Scientist: The surface this nanobody covers, on the ATP-binding protein of an iron(III) ABC transporter, combines pieces of helix with polar and greasy loops. Both chains are numbered sequentially, without antibody numbering.

Target: MYQLNNIKVVRDERTILDIDELTIDPTALTVVLGHNGSGKSTLVNLLANQFSPEEGEVSLNQQRLSTLNSKKFAQKVAFLPQKLPEVAGLNVEELVRLGRYPWRGVLGRFNTEDAQIIDESMIKTGVETFRSTLADQLSGGERQRAWVAMLLAQQADILILDEPTSALDIHHQYQLMGLLSELNQQTKKGIIVILHDLNLTLRYATQIIALKGGKVAFKGEATHLLDDALLSDLYGTPITLIDHPIHNHKVAIVC

Starting nanobody: QVQLQESGGGLVQAGGSLRLSCAASGSTSGIEMMGWYRQAPGKEREQVAGIDTDDNTRYADSVKGRFTISRDNDTVYLQMNSLKPEDTAVYYCAALYLGNPLSGMYLFYWGQGTQVTVSS

Computed backbone of the complex, before any changes:
Amino acid sequence: MYQLNNIKVVRDERTILDIDELTIDPTALTVVLGHNGSGKSTLVNLLANQFSPEEGEVSLNQQRLSTLNSKKFAQKVAFLPQKLPEVAGLNVEELVRLGRYPWRGVLGRFNTEDAQIIDESMIKTGVETFRSTLADQLSGGERQRAWVAMLLAQQADILILDEPTSALDIHHQYQLMGLLSELNQQTKKGIIVILHDLNLTLRYATQIIALKGGKVAFKGEATHLLDDALLSDLYGTPITLIDHPIHNHKVAIVC
Amino acid sequence: QVQLQESGGGLVQAGGSLRLSCAASGSTSGIEMMGWYRQAPGKEREQVAGIDTDDNTRYADSVKGRFTISRDNDTVYLQMNSLKPEDTAVYYCAALYLGNPLSGMYLFYWGQGTQVTVSS
């Protein structure tokens, strides 16, 4: 269970987050919603321990994040930032192997189990054929999937992803979200993700956290948030929900 | 942003010695391990030696007792003694970097490589 209490995050003397209390089920698939500038990326970076808040504290399973060393945190939480780091000189396999350092230490004492995990992670994300290709020679979508493979290789309890579908075509967007949903349902691995596409959200989210002006506007089960008025107000655009013709969920139409 | 600059490679007779050095520059406070890898023609790149911030070391079995890694701040050295023709390779300095000490996301940087050639 994530627990945020009295959180203030300040950047350039502006309050970006101001959250009195927020709990997040670390076993759910949670989508973070809000318009650009609402604090979504700041929230997921805070949960991923990328910085300490100016006020308040964040705990995971009753343990303050400030008391975890980087190795222990990385064994629990894997994070994909919005802007991918440069990976000069790494091929895809070497990039994915980075996920194993939290388990094997910085001197790189890898074994055959690590090789199997790396291989399976590349297969699940569809990048196995690029194994020996330099990561900086990949298309944006291929590079995104390679980084997701690194996250899978990390074998954390929780995956936090900041806009992971933005560089993917529609096929790979649904493939990635389908993979994450399957992981969540079959293994109770937690997923916390920022998405811009409401239809991906409506299809895959089990929990929603909506931000507005750095505050939690609403939180709850995705089925409770299937509301034309609430989504229209959040995004400032008329939105109508209709039934999906094949699957048991709603589809959003911008009016 | 870490830059690695190797030096000290070259041609040497079997049984001889070379000392490689690698200077790290840029945002070096996040470096958790520096080391040396090598790649011979037609082979995969292999770790030769590594040293962490507590001066713990690791060596490949093929170089134990012949090679010694050491560190002075952001510079790492590889003393290579009793060189054999099979040590011929491009040697790469490497750094494992922890971009955020709170969260444990590791990055890996390579130098450009330096050729070591051991003639019989």

Colleague: All structures and outcomes here are computed predictions, plausible but untested. Each step alters the template, the best design so far.

Scientist: Take Asp52→Val in CDR2 with Tyr106→Phe in CDR3. Asp52 rests on target Leu107, and Tyr106 on target Tyr101, Pro102 and Val106. Does this enhance binding?

Colleague: No, predicted binding falls sharply, and no reliable pose emerges. Both substitutions remove polar groups, but either could be responsible.

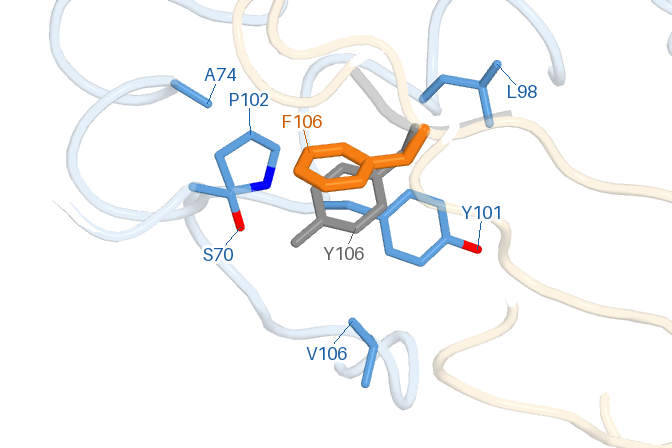
Tyr106→Phe on the template's pose near target Tyr101, Pro102 and Val106, with old side chains gray, new ones orange and target residues blue. Dashes in these pictures mark polar contacts in a single prediction; a bond that most other predictions lack is treated as absent in the text.

Scientist: In CDR3, Leu102 lies against target Asn49 and Phe51, its backbone bonding to Asn49. Ser103 hydrogen-bonds to target Gln50 and touches Phe73. How would you classify Leu102→Thr with Ser103→Gly?

Colleague: Affinity-reducing, by prediction. The smaller residues only graze the target. Contacts gained elsewhere, with target Met150 and Leu98, apparently cannot replace the lost bonds and packing.

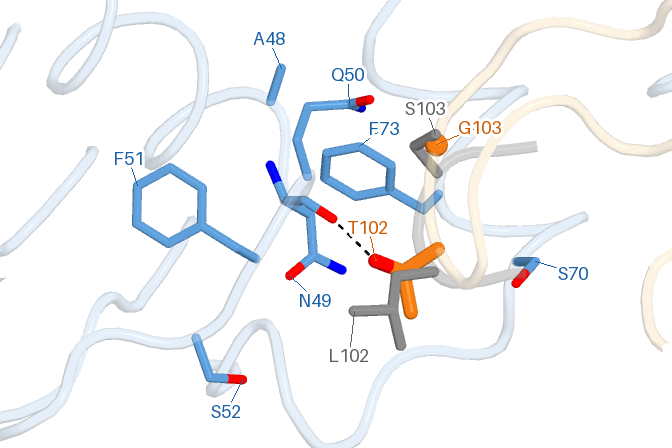
Leu102→Thr and Ser103→Gly near target Asn49, Gln50, Phe51 and Phe73.

Scientist: At those same contacts, what's the effect of Leu102→Ser with Ser103→Glu?

Colleague: Negative, and strongly so in the model, which cannot place the binder confidently. Serine may be too short to cover target Phe51, and glutamate too large for its spot.

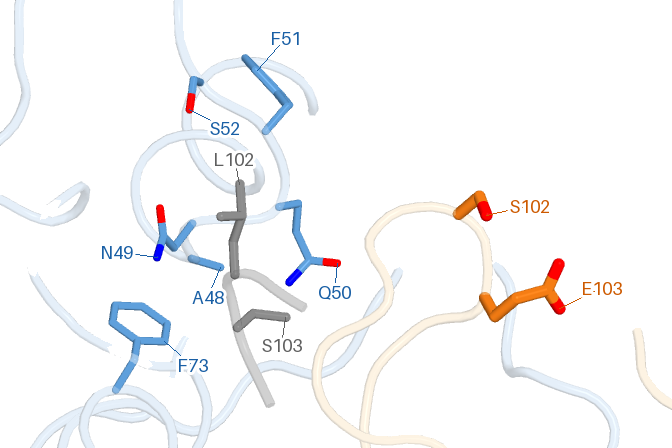
Leu102→Ser and Ser103→Glu on the template's pose near target Gln50, Phe51 and Phe73.

Scientist: CDR2's Asn56 just brushes target Leu107. What affinity change is expected from Asn56→Leu with Ser103→Arg, at the Gln50 contact?

Colleague: A large decrease, with no dependable pose. I suspect the arginine, since it replaces a small, bonded residue, though it isn't tested alone.

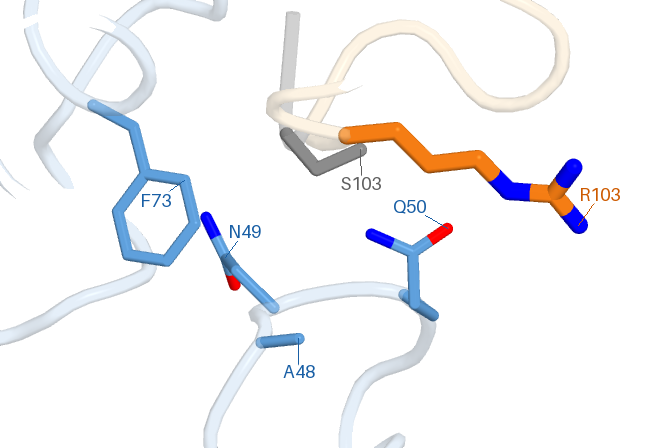
Ser103→Arg near target Gln50 and Phe73.

Scientist: CDR3's Phe108 packs against target Leu90. Does Phe108→Gly, with Leu102→Ile beside target Phe51, damage the interface?

Colleague: Yes, predicted binding suffers badly and the pose becomes uncertain. Glycine leaves no side chain to cover Leu90, and isoleucine's branching may also fit poorly.

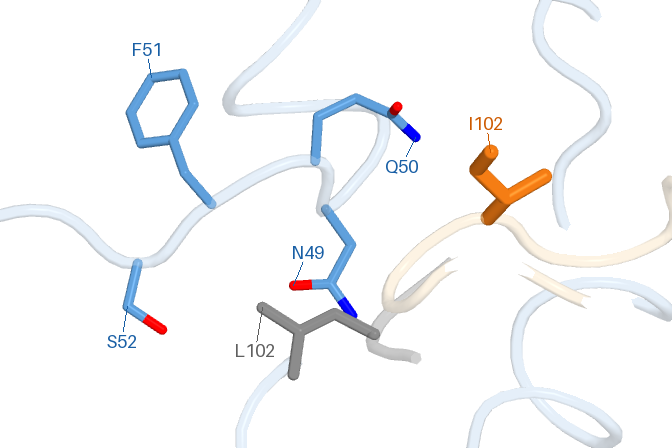
Leu102→Ile on the template's pose near target Asn49 and Phe51.

Scientist: Does Asp52→Glu with Phe108→Ser, at the contacts with target Leu107 and Leu90 respectively, enhance binding?

Colleague: No, modelled binding is much weaker, without a settled pose. Glutamate keeps the charge but adds length, while serine probably gives up useful hydrophobic contact.

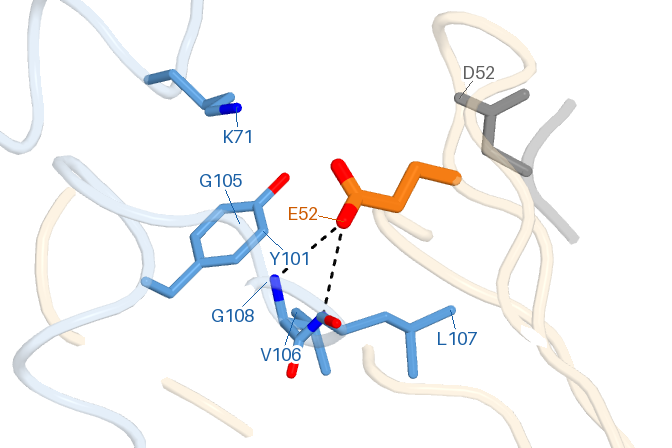
Asp52→Glu near target Val106 and Leu107.

Scientist: In CDR2, Gly50 grazes target Leu107. Arg58 bonds to that leucine's backbone and lies against it and the like-charged target Arg109. Classify Gly50→Arg with Arg58→Trp.

Colleague: Strongly affinity-reducing in the prediction, with no trustworthy pose. Two bulky newcomers may crowd this target loop.

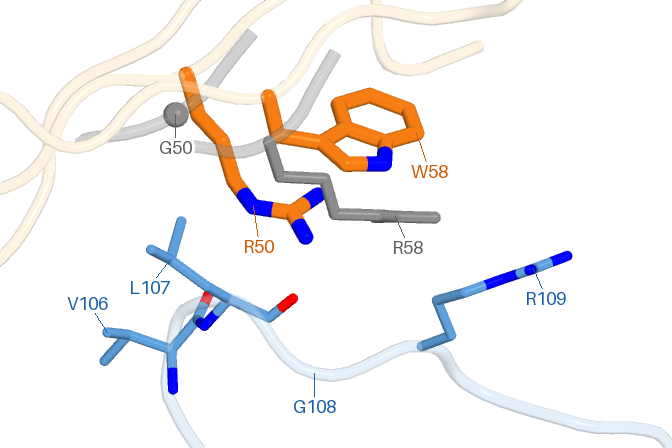
Gly50→Arg and Arg58→Trp near target Leu107, Gly108 and Arg109.

Scientist: What about Arg58→Lys, by target Leu107 and Arg109, with Phe108→Arg, by target Leu90?

Colleague: Negative. The predicted loss is large, and the binder finds no convincing placement. Lysine is a conservative change, so the charge brought against Leu90 seems the likelier cause.

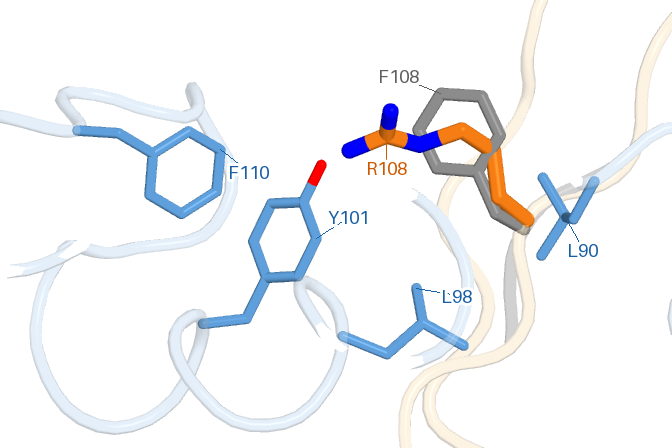
Phe108→Arg on the template's pose near target Leu90, Leu98 and Tyr101.

Scientist: CDR3's Pro101 skims target Ser70, and Leu102 sits on target Asn49 and Phe51. What change is expected from Pro101→Glu with Leu102→Arg?

Colleague: An increase in predicted affinity, so this becomes the template. Arg102 keeps leucine's contacts and adds hydrogen bonds to target Asn49 and Ser52, its long stem and polar tip plausibly suiting this mixed surface. Glu101 makes a backbone-to-backbone bond with target Ser70, so the credit can't be divided.

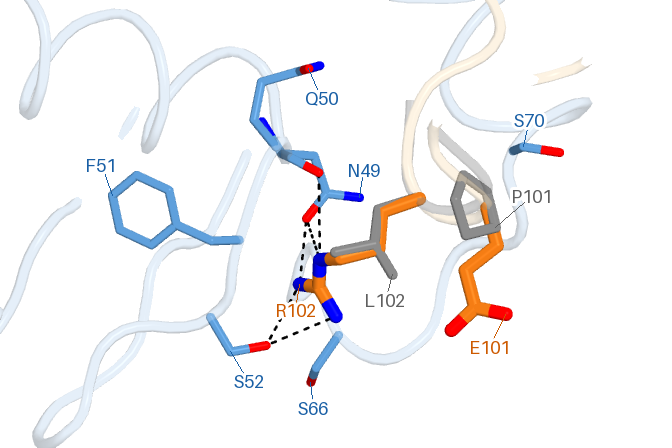
Pro101→Glu and Leu102→Arg near target Asn49, Phe51, Ser52 and Ser70.

Scientist: CDR3's Gly99 has no steady contact, and Phe108 now touches target Leu90 and Leu98. Does Gly99→Leu with Phe108→Met damage the interface?

Colleague: No, binding is predicted to benefit, and both join the template. Met108 keeps only the Leu90 contact, and Leu99 brushes target Pro85. Glu101 loses its Ser70 bond, and binder Glu44 nears the like-charged target Glu93. These contacts don't explain the gain, though methionine does preserve a sizeable hydrophobic side chain.

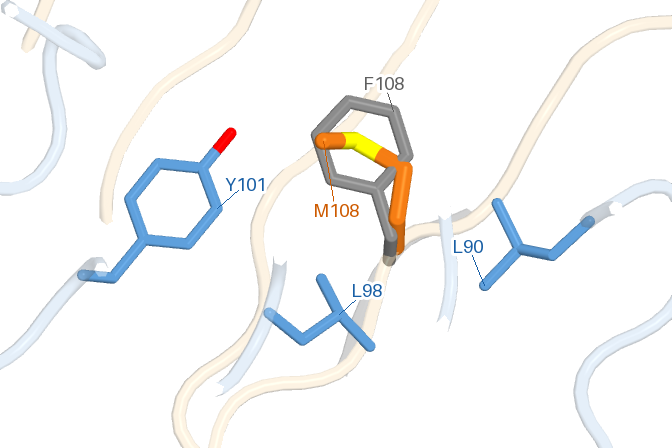
Phe108→Met near target Leu90, Leu98 and Tyr101.

Scientist: CDR2's Ile51 has only glancing contact with target Leu107, as Glu101 does with target Ser70. Does Ile51→Met with Glu101→Lys enhance binding?

Colleague: No, predicted binding is essentially unaltered, and the template stays. Both remain peripheral, which suggests the charge at binder position 101 matters little.

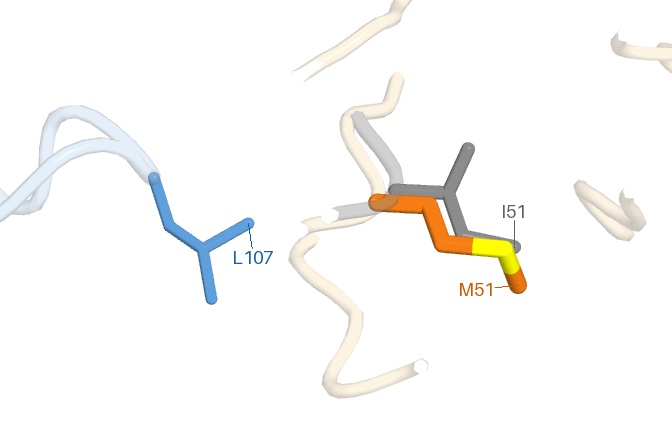
Ile51→Met beside target Leu107.

Scientist: Gly50 still grazes target Leu107, and Ser103 holds target Gln50 and Phe73. Classify Gly50→Arg with Ser103→Asp.

Colleague: Markedly affinity-reducing, as modelled. Yet Arg50 bonds to the backbone of target Leu107 and Gly108, and Asp103 keeps serine's contacts. Elsewhere contacts shift, with binder Arg45 and Asn100 losing bonds to the target backbone. Crowding or partly buried charge might be the cost, but the contacts don't settle it.

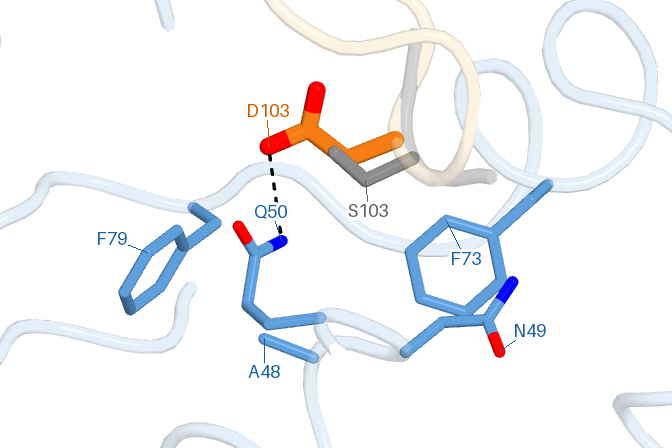
Ser103→Asp near target Gln50 and Phe73.

Scientist: Arg102 engages target Asn49, Phe51 and Ser52, while Tyr106 covers target Tyr101, Pro102 and Val106. Your word for Arg102→Ser with Tyr106→Thr?

Colleague: Negative, with a steep predicted drop and no reliable pose. Shortening both side chains probably strips contact from separate patches at once.

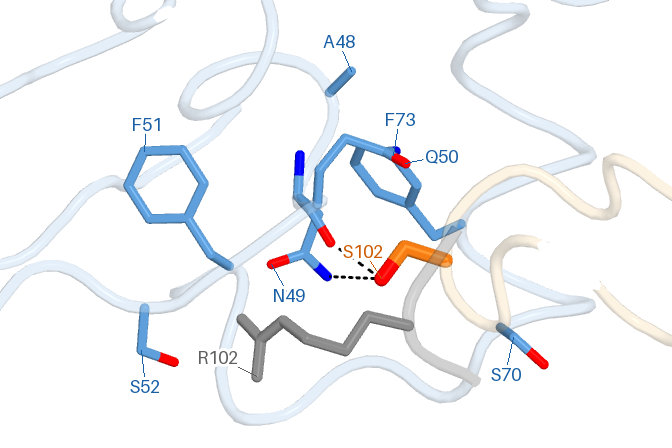
Arg102→Ser near target Asn49, Phe51 and Ser52.

Scientist: Arg58 now rests on target Leu107 and Gly108, and Ile51 skims Leu107. What affinity change is expected from Ile51→Ser with Arg58→Tyr?

Colleague: None to speak of, so neither is kept. Ser51 stays marginal, and Tyr58 lies against target Leu107 and Arg109. Binder Thr57 gains a backbone bond to Arg109, while Met105 leaves target Pro81. Position 58 apparently needs no positive charge.

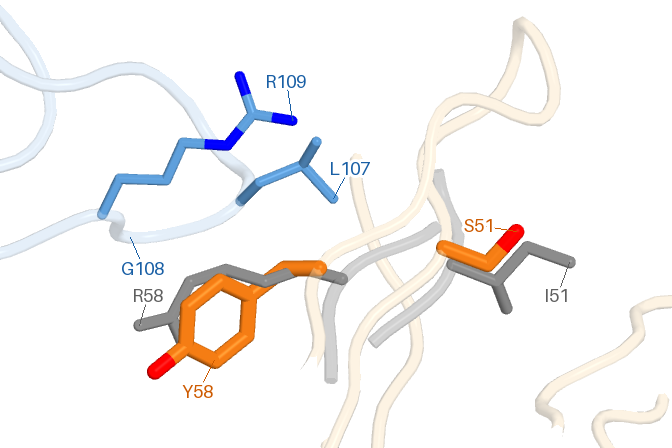
Ile51→Ser and Arg58→Tyr near target Leu107, Gly108 and Arg109.

Scientist: Target Leu107 meets Asp52 and, faintly, Gly50. Does Gly50→Leu with Asp52→Ile damage the interface?

Colleague: Yes, predicted binding suffers. Both new residues pack against Leu107, and Ile52 also reaches target Val106, so the contacts don't account for the loss. Perhaps the nanobody needs the glycine's space or the aspartate's polarity to present this face.

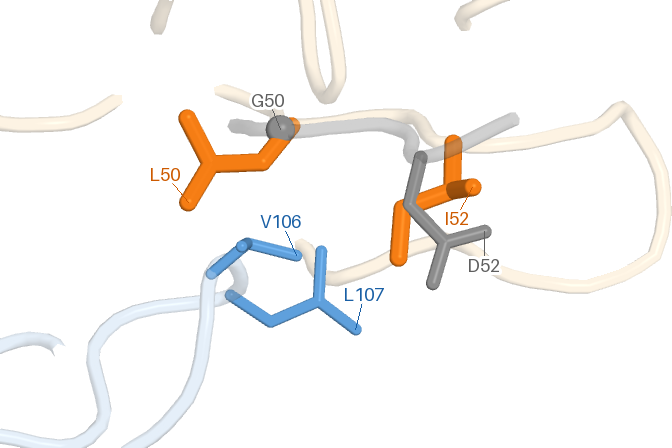
Gly50→Leu and Asp52→Ile near target Val106 and Leu107.

Scientist: CDR3's Met105 touches target Pro81, and Arg58 lies along target Leu107 and Gly108. Does Arg58→Lys with Met105→Gln enhance binding?

Colleague: No, computed binding is about the same, and the template stands. Lys58 keeps the packing, reaches target Arg109 and bonds to Gly108's backbone. Gln105 trades Pro81 for a bond to the backbone of target Phe79, seemingly an even exchange. Lysine's tolerance here further implicates Phe108→Arg in the earlier loss.

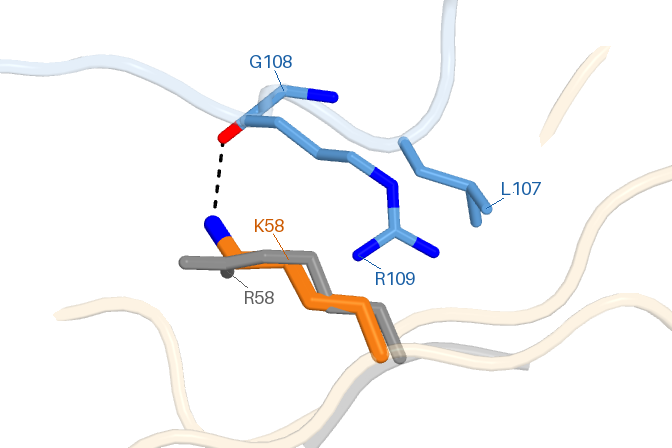
Arg58→Lys near target Leu107, Gly108 and Arg109.

Scientist: Which design comes out best overall?

Colleague: The one carrying Gly99→Leu, Pro101→Glu, Leu102→Arg and Phe108→Met. It is predicted to bind far better than the start, with a confidently modelled interface.

Final nanobody: QVQLQESGGGLVQAGGSLRLSCAASGSTSGIEMMGWYRQAPGKEREQVAGIDTDDNTRYADSVKGRFTISRDNDTVYLQMNSLKPEDTAVYYCAALYLLNERSGMYLMYWGQGTQVTVSS

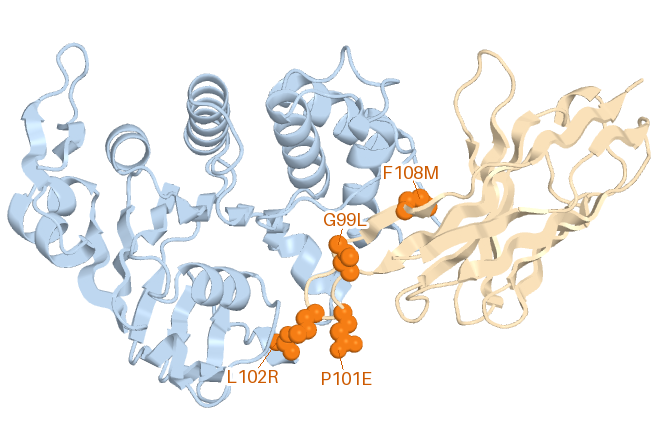
The final complex, with the target pale blue, the binder pale orange and side chains that differ from the start as orange spheres.

Scientist: So what does this target want from a binder?

Colleague: The predictions favor a CDR3 matched to several patches: long, hydrogen-bonding Arg102 at target Asn49, Phe51 and Ser52; small, neutral Ser103 at target Gln50; Tyr106 over target Tyr101, Pro102 and Val106; and hydrophobic Met108 on target Leu90. In the framework, left unvaried, Arg45 forms a salt bridge with target Glu94 and Trp110 covers target Gly89 and Leu90.

Binder positions 51, 58, 101 and 105 tolerate some variation. The predictions favor keeping Gly50 and Asp52 beside target Leu107, and avoiding short residues at 102, charge at 103, and small or charged residues at 108. Since every step pairs substitutions, each preference remains an inference.